# Nanobody mutations at the interface with a BrnT family toxin

The target is a bacterial BrnT family toxin: MAITYDFAKSVKNVDQRGLSFGLVHRFDWDSALILVDNRREYNEARYQALGTIENRLHMLVFTMRGDDIRVISLRKANGREKARYEEARPRID

The starting nanobody, numbered sequentially along its chain, is: EVQLVESGGGVVQPGGSLRLSCAASGFTSTILVSYWYRQAAGIERELIARIQLDGSTAYVDSVKGRFTISRDNSENTMYLQMNSLRAEDTGLYYCAKKIISSSHRGPLQIWGQGTLVTVSS

Modelled complex:
Amino acid sequence: MAITYDFAKSVKNVDQRGLSFGLVHRFDWDSALILVDNRREYNEARYQALGTIENRLHMLVFTMRGDDIRVISLRKANGREKARYEEARPRID
Amino acid sequence: EVQLVESGGGVVQPGGSLRLSCAASGFTSTILVSYWYRQAAGIERELIARIQLDGSTAYVDSVKGRFTISRDNSENTMYLQMNSLRAEDTGLYYCAKKIISSSHRGPLQIWGQGTLVTVSS
Repeated sequence: MAITYDFAKSVKNVDQRGLSFGLVHRFDWDSALILVDNRREYNEARYQALGTIENRLHMLVFTMRGDDIRVISLRKANGREKARYEEARPRID
Repeated sequence: EVQLVESGGGVVQPGGSLRLSCAASGFTSTILVSYWYRQAAGIERELIARIQLDGSTAYVDSVKGRFTISRDNSENTMYLQMNSLRAEDTGLYYCAKKIISSSHRGPLQIWGQGTLVTVSS
């Protein structure tokens, strides 16, 4: 099971947002709020995940390629997404 | 499609140990998080341990240091090693998994049927 992505898109995301797609290896899937993206007819399902990387909330868009996670986009969460996340979160710690 | 089956429950004396297993069967899916929950009679089911995709673990305070969650990715099996068992650990133990795959359209979290642990002197 692997995290995969287009390297050129990751470099562009660093240039634009300061975020390498490699950071997704640190994504907190347990605490993540994950939704299916139904806004378009895709040949493959897309998912939106609100979750933390190093204690900062991010919006991750990804799809599945076989058993691998394919990163489509990564950015820091905005204020509305932070509020939505806090309302929805159960806690273990 | 994916099914979870717990095993390893039983009756044990206080201070004893048990090892629970959770086997996943069906098609290969990406397992994002694996969980153990327990439910004592008359109480809501509680999360007690988890292991994430990156191998990181977390436990509730009442089991920390006594219980260890682990997995064998080659066999799609998760374990809960329970040591120094106490009467208050008695309950029905469930495994659950947060899963995703290219063919999966259903709920993101799936549950096993549960295995009973009784700690009794």

All structures here are computed models, and the binding outcomes drawn from them are predicted rather than measured.

## CDR1, CDR2 and the target loop around Trp29

The first step mutates the binder's leucine 32 to lysine in CDR1 and serine 101 to tyrosine in CDR3. The variant ranks lower than the start, which remains the running best. Leu32 originally rests against target Trp29, while Ser101 only grazes target Tyr47 and Met64; the mutant cannot be placed reliably on the toxin. Burying a charge at a hydrophobic contact may be costly, although the tyrosine could also contribute.

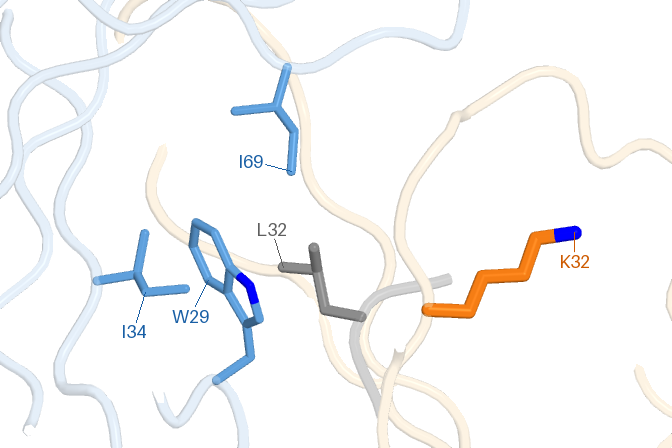
Leucine 32 to lysine, overlaid on the earlier pose, with the old side chain gray, the new one orange and target Trp29, Ile34 and Ile69 blue. Dashes in these pictures mark polar contacts in a single prediction; some don't hold up in repeat predictions, and the text doesn't count them.

Mutating isoleucine 31 to threonine in CDR1 and glutamine 52 to isoleucine in CDR2 also gives a lower rank. Ile31 merely brushes target Met1, but Gln52 hydrogen-bonds to target Asp28 and the backbone of Trp29. No dependable pose emerges for the variant, plausibly because an isoleucine side chain can make neither bond.

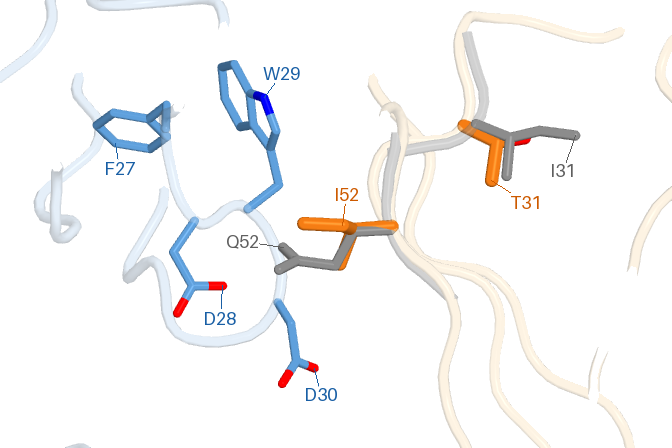
Glutamine 52 to isoleucine and isoleucine 31 to threonine, overlaid on the earlier pose, with target Phe27 through Asp30.

With aspartate 54 mutated to serine in CDR2, the design ranks higher and becomes the running best. Both residues make only glancing contact with His25 in a target helix, so the contacts do not explain the gain. Removing a negative charge may help a loop that faces the target's acidic Asp28 and Asp30.

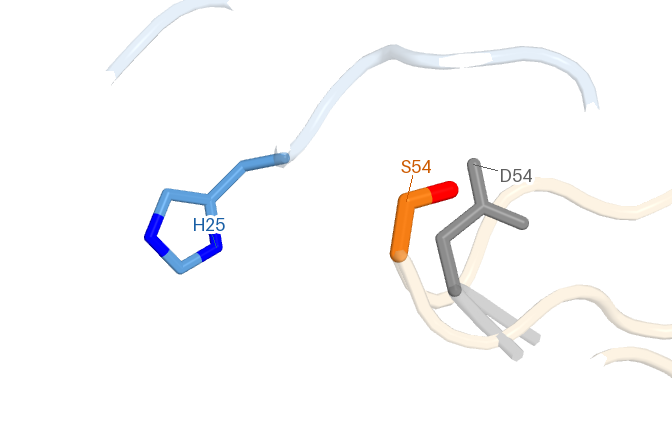
Aspartate 54 to serine, beside target His25.

On this Ser54 background, glutamine 52 to leucine ranks far lower. Gln52 lies against target Asp28 and Asp30, bonding to the former and to the Trp29 backbone, whereas the leucine variant has no convincing pose. Leucine is similar in size but has no amide, which suggests that this position depends on hydrogen bonding.

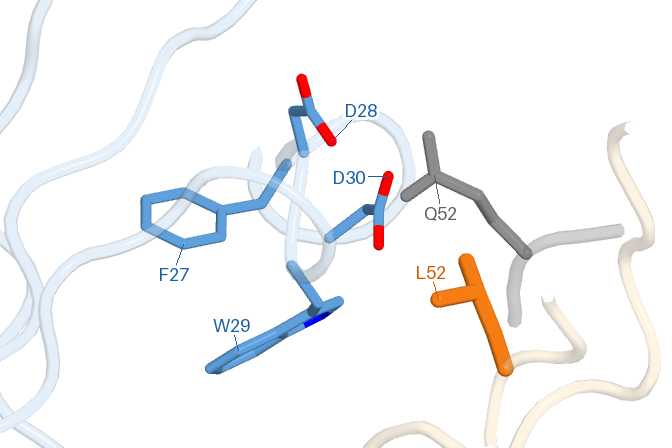
Glutamine 52 to leucine, with target Phe27, Asp28, Trp29 and Asp30.

The next step combines leucine 32 to isoleucine with arginine 50 to glycine, and ranks far below the running best. Arg50, in CDR2, forms a salt bridge with target Asp30 that glycine cannot supply. Isoleucine branches closer to the backbone than leucine and may fit target Trp29 differently. The mutant's placement is uncertain, and either mutation could be responsible.

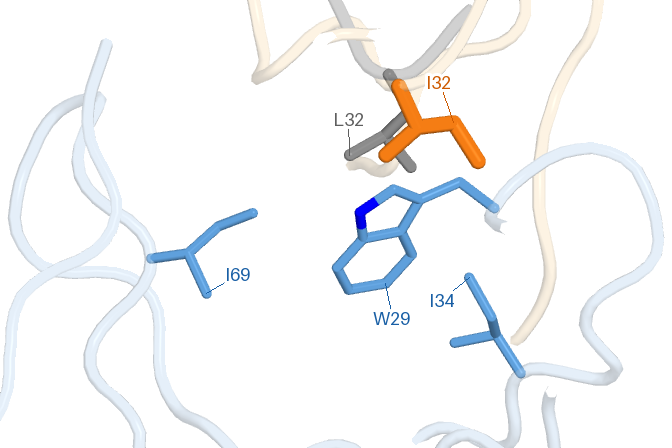
Leucine 32 to isoleucine, overlaid on the earlier pose, with target Trp29, Ile34 and Ile69.

Isoleucine 31 to valine with arginine 50 to threonine likewise ranks far lower. The model again fails to settle on a complex. Valine only trims a residue that skims target Met1, whereas short, neutral threonine cannot form the salt bridge to target Asp30. Loss of the positive charge is the likeliest common cause in these two steps, though neither isolates it.

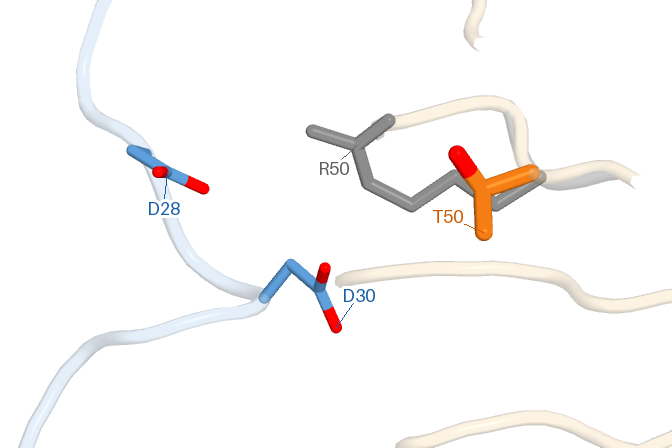
Arginine 50 to threonine, overlaid on the earlier pose, with target Asp28 and Asp30.

## CDR1, CDR3 and the target surface around Met64

A variant carrying threonine 30 to asparagine and serine 101 to phenylalanine ranks far lower. In the running best, Thr30 of CDR1 touches target Met1 and hydrogen-bonds to the backbone of target Asp67, while the Ser101 backbone bonds to target Tyr47. No reliable pose shows what replaces these contacts. Asparagine may present its polar group at an unsuitable distance, or phenylalanine may crowd CDR3.

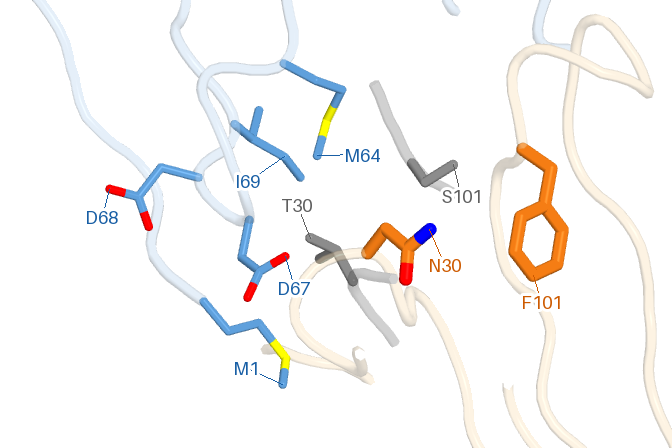
Threonine 30 to asparagine and serine 101 to phenylalanine, overlaid on the earlier pose, with target Met1, Met64 and Asp67.

Threonine 30 to leucine, made alone, also ranks far lower. Leucine adds bulk and lacks the hydroxyl that reaches the target's Asp67 backbone, and the modelled complex becomes uncertain. Position 30 is therefore sensitive in its own right, probably because it must both fit closely and hydrogen-bond to this target loop.

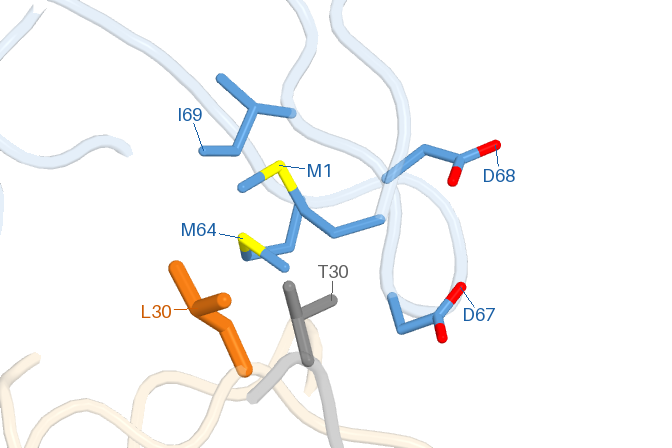
Threonine 30 to leucine, with target Met1, Met64 and Asp67 through Ile69.

In CDR3, mutating isoleucine 100 to glycine and glycine 106 to leucine leaves the design ranked far lower. Ile100 sits on a hydrophobic patch formed by target Tyr47, Phe62 and Met64, while Gly106 just reaches target Val36 and Tyr47. The variant has no trustworthy pose. Glycine at 100 would leave the patch uncovered, a plausible cause, although leucine at 106 might also reshape the loop.

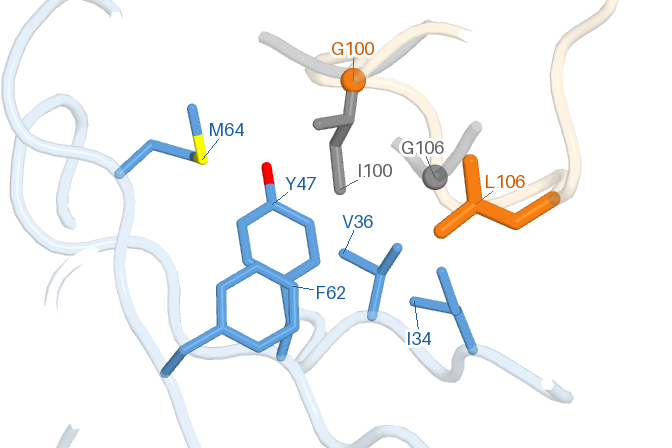
Isoleucine 100 to glycine and glycine 106 to leucine, overlaid on the earlier pose, with target Val36, Tyr47, Phe62 and Met64.

Back in CDR1, threonine 30 to serine together with isoleucine 31 to tyrosine ranks far lower. Serine retains a hydroxyl that could bond to target Asp67, yet the binder can no longer be positioned with confidence. Threonine's methyl group may matter for packing, or tyrosine may be too large where Ile31 only brushes target Met1.

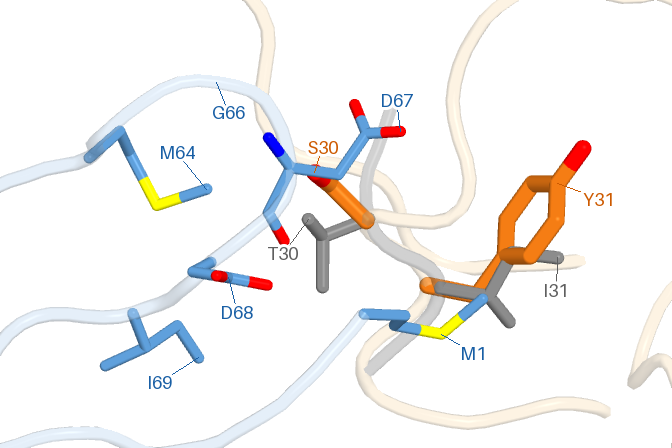
Threonine 30 to serine and isoleucine 31 to tyrosine, overlaid on the earlier pose, with target Met1, Met64 and Asp67.

When serine 102 is mutated to isoleucine in CDR3, the design ranks lower. Serine lightly contacts target Ala45, Tyr47, Met64 and Gly66, of which isoleucine keeps only Gly66. The larger, branched side chain appears to fit this surface less closely despite the hydrophobic groups nearby.

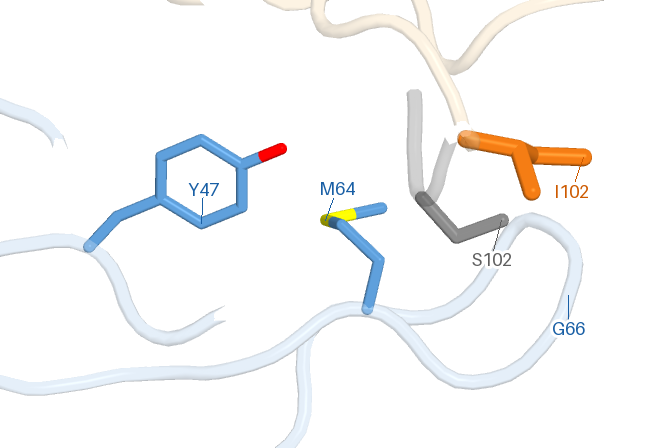
Serine 102 to isoleucine, with target Tyr47, Met64 and Gly66.

Serine 54 to aspartate, paired with isoleucine 100 to leucine, ranks far lower. The first mutation restores the less favored residue beside target His25, and the second alters the shape presented to target Tyr47, Phe62 and Met64. The starting design has a defined interface with Asp54 and this variant does not, suggesting that isoleucine's particular branching matters too.

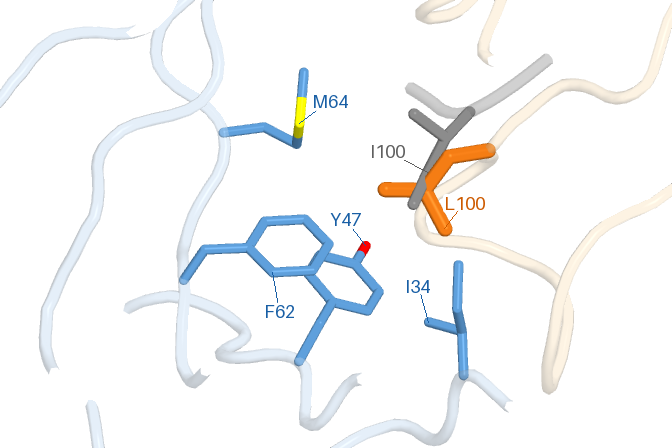
Isoleucine 100 to leucine, with target Ile34, Tyr47, Phe62 and Met64.

## CDR2 and the neighboring CDR3 positions

Leucine 53 to serine with serine 101 to isoleucine ranks about level with the running best and is not carried forward. In CDR2, the packing of Leu53 against target Met1 and Trp29 dwindles to a light touch. Ile101 loses the backbone hydrogen bond to target Tyr47 and makes no lasting contact. These losses do not explain the unchanged rank, but they suggest that neither interaction is essential here.

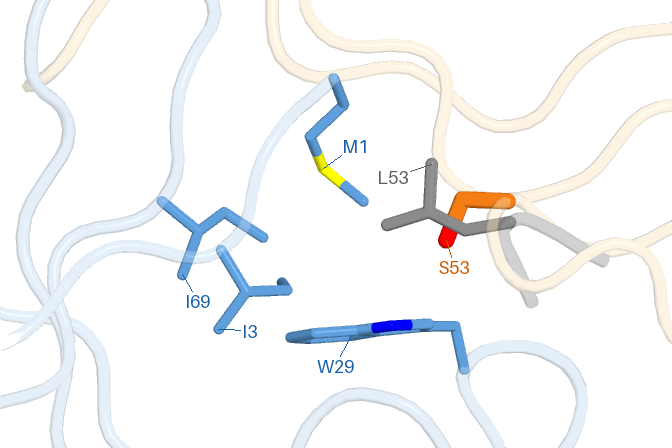
Leucine 53 to serine, with target Met1, Ile3, Trp29 and Ile69.

A lower rank follows the mutation of serine 102 to histidine. The ring settles against target Met64 but gives up serine's light contacts with target Ala45, Tyr47 and Gly66. As with isoleucine, a larger residue seems to suit this part of CDR3 less well, even when it makes one firmer contact.

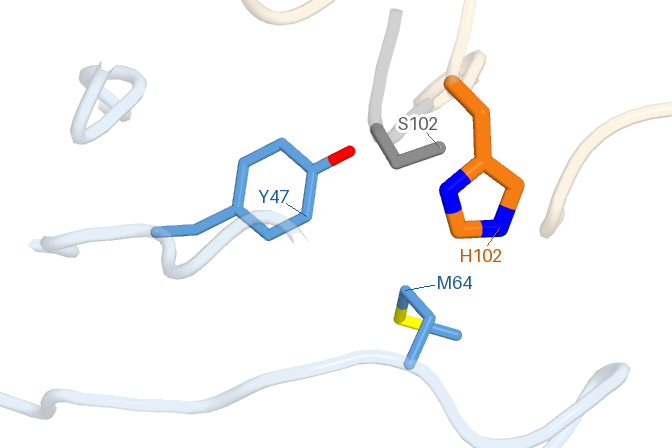
Serine 102 to histidine, with the old binder overlaid on the new pose beside target Tyr47 and Met64.

The next step mutates arginine 50 to lysine and glutamine 109 to arginine. It ranks higher, and both mutations join Ser54 in the running best. Lys50 preserves the packing and salt bridge with target Asp30. In CDR3, Arg109 just reaches the same aspartate, where Gln109 has no persistent contact. Lysine may fit the site better, or the added positive charge may complement the acidic loop; the step cannot separate the two.

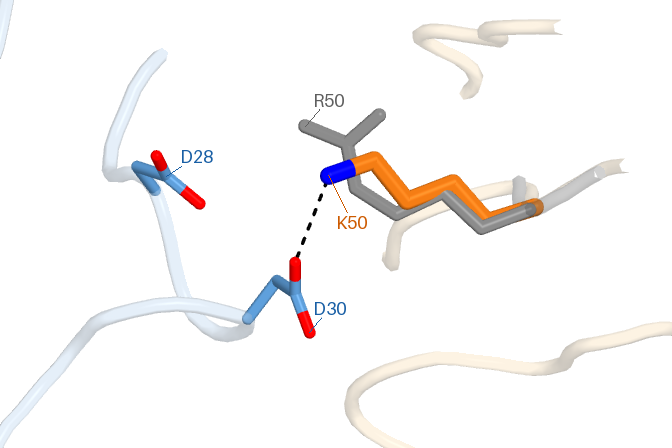
Arginine 50 to lysine, with target Asp28 and Asp30.

Leucine 53 to phenylalanine leaves the rank essentially unchanged, so leucine stays. In the running best, Leu53 lies against target Ile3 and Trp29, while phenylalanine instead covers target Met1, Ala2, Ile3 and Ile69. The binder's Thr30 meanwhile loses its hydrogen bond to target Asp67. Broader packing at the target's N terminus may be offset by the contacts given up.

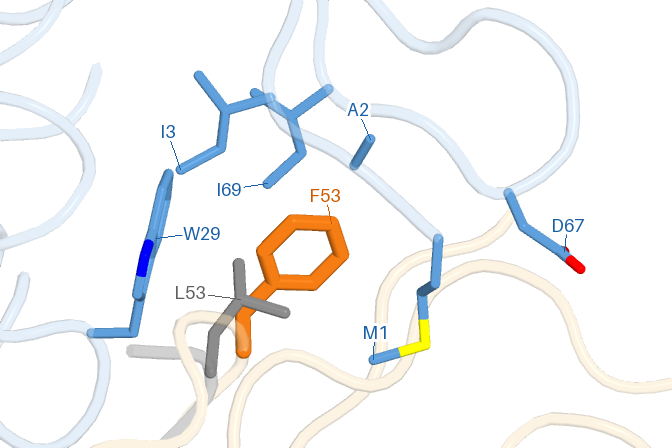
Leucine 53 to phenylalanine, with target Met1 through Ile3, Trp29, Asp67 and Ile69.

## CDR3 along the target strand from Ile34 to Val36

With histidine 104 mutated to leucine and glycine 106 to glutamate, the design ranks higher and takes over as the running best. Leu104 keeps histidine's hydrogen bond to target Tyr47, which is made through the binder's backbone. Glu106 lies against target Leu35, where glycine only grazes Val36. The binder's Arg105 also gains packing against target Val36, although Ile100 loses contact with target Phe62. The pair may seat CDR3 more closely along the strand, but neither mutation can be credited alone.

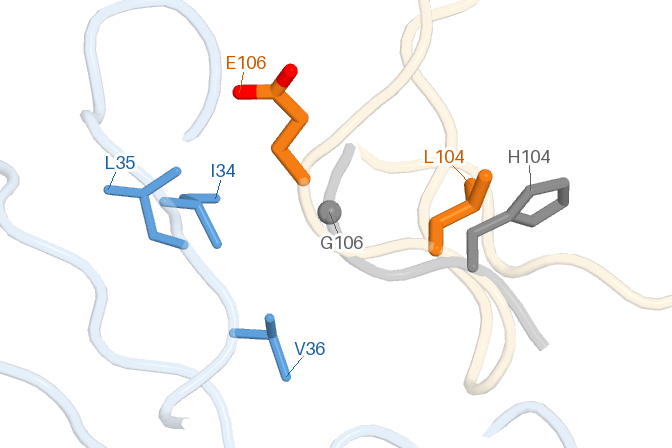
Histidine 104 to leucine and glycine 106 to glutamate, with target Ile34, Leu35 and Val36.

Arginine 105 to threonine combined with arginine 109 to histidine ranks lower. Thr105 retains both the packing and the main-chain hydrogen bond with target Val36, while His109 loses the light contact with target Asp30. Elsewhere, binder Leu53 gains contact with target Ile69, and binder Lys98 bonds to the backbone of target Ala32. The contacts thus offer little explanation, and the loss of two positive charges near an acidic surface may matter more.

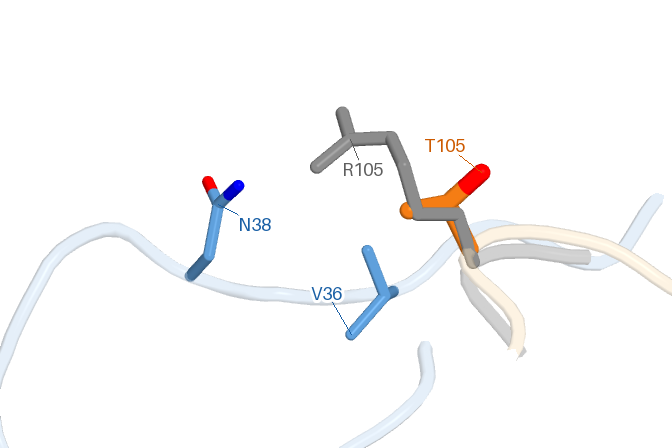
Arginine 105 to threonine, with target Val36 and Asn38.

Mutating serine 102 to glutamate and proline 107 to tryptophan gives a far lower rank. Glu102 trades serine's light contacts for packing against target Met64, and Trp107 keeps proline's contact with target Ile34 while adding a hydrogen bond to its backbone. Binder Lys98, Ile100 and Arg105 also gain contacts. However, the backbone hydrogen bonds from Ser101 and Leu104 to target Tyr47 disappear, as does that from Arg105 to target Val36. The added bulk, or the loss of proline's rigidity, may pull CDR3 out of register.

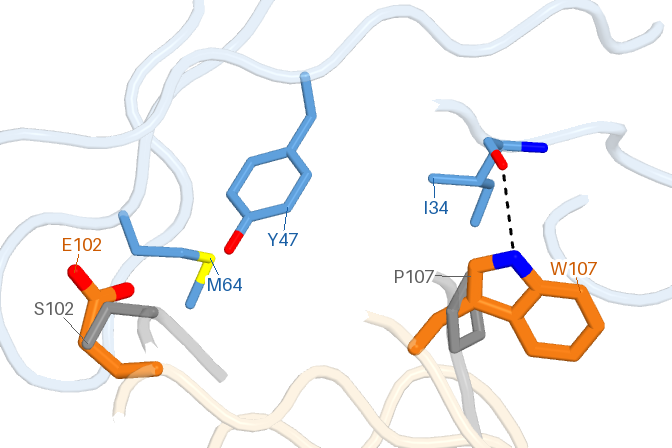
Proline 107 to tryptophan and serine 102 to glutamate, with target Ile34, Tyr47 and Met64.

## The interface as a whole

The best design overall carries Lys50, Ser54, Leu104, Glu106 and Arg109. It ranks far higher than the start, and its interface is predicted with confidence.

Its sequence is: EVQLVESGGGVVQPGGSLRLSCAASGFTSTILVSYWYRQAAGIERELIAKIQLSGSTAYVDSVKGRFTISRDNSENTMYLQMNSLRAEDTGLYYCAKKIISSSLREPLRIWGQGTLVTVSS

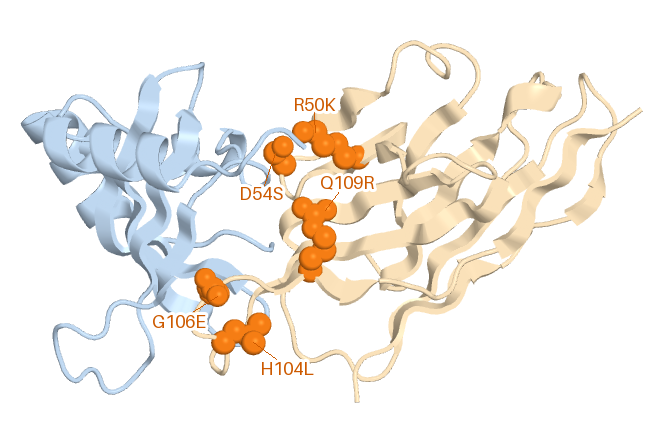
The final complex, with the target pale blue, the binder pale orange and side chains that differ from the start as orange spheres.

The predictions favor a binder that meets the target's loop from Asp28 to Asp30 with positive charge and hydrogen bonds. Lys50 supplies the salt bridge, Tyr35 and Gln52 bond to the aspartates, and Gln52 and Lys98 engage the loop's backbone. Neutral serine is preferred to aspartate at 54, and arginine at 109 may help. The binder's hydrophobic Leu32, Val33 and Leu53 cover target Trp29, with position 53 tolerating quite different side chains. The roles of Val33, Tyr35 and Lys98 rest on modelled contacts alone.

Around target Met64, the models favor threonine at binder position 30, isoleucine at 100 and a small serine at 102. They also favor a CDR3 whose backbone bonds to target Tyr47 and Val36, with Arg105, Glu106 and Pro107 lying along the target strand. The changes to avoid are nonpolar replacements for Gln52, loss of the positive charge at 50, added bulk at 30 or 102, and new side-chain contacts that come at the expense of CDR3's network of backbone hydrogen bonds.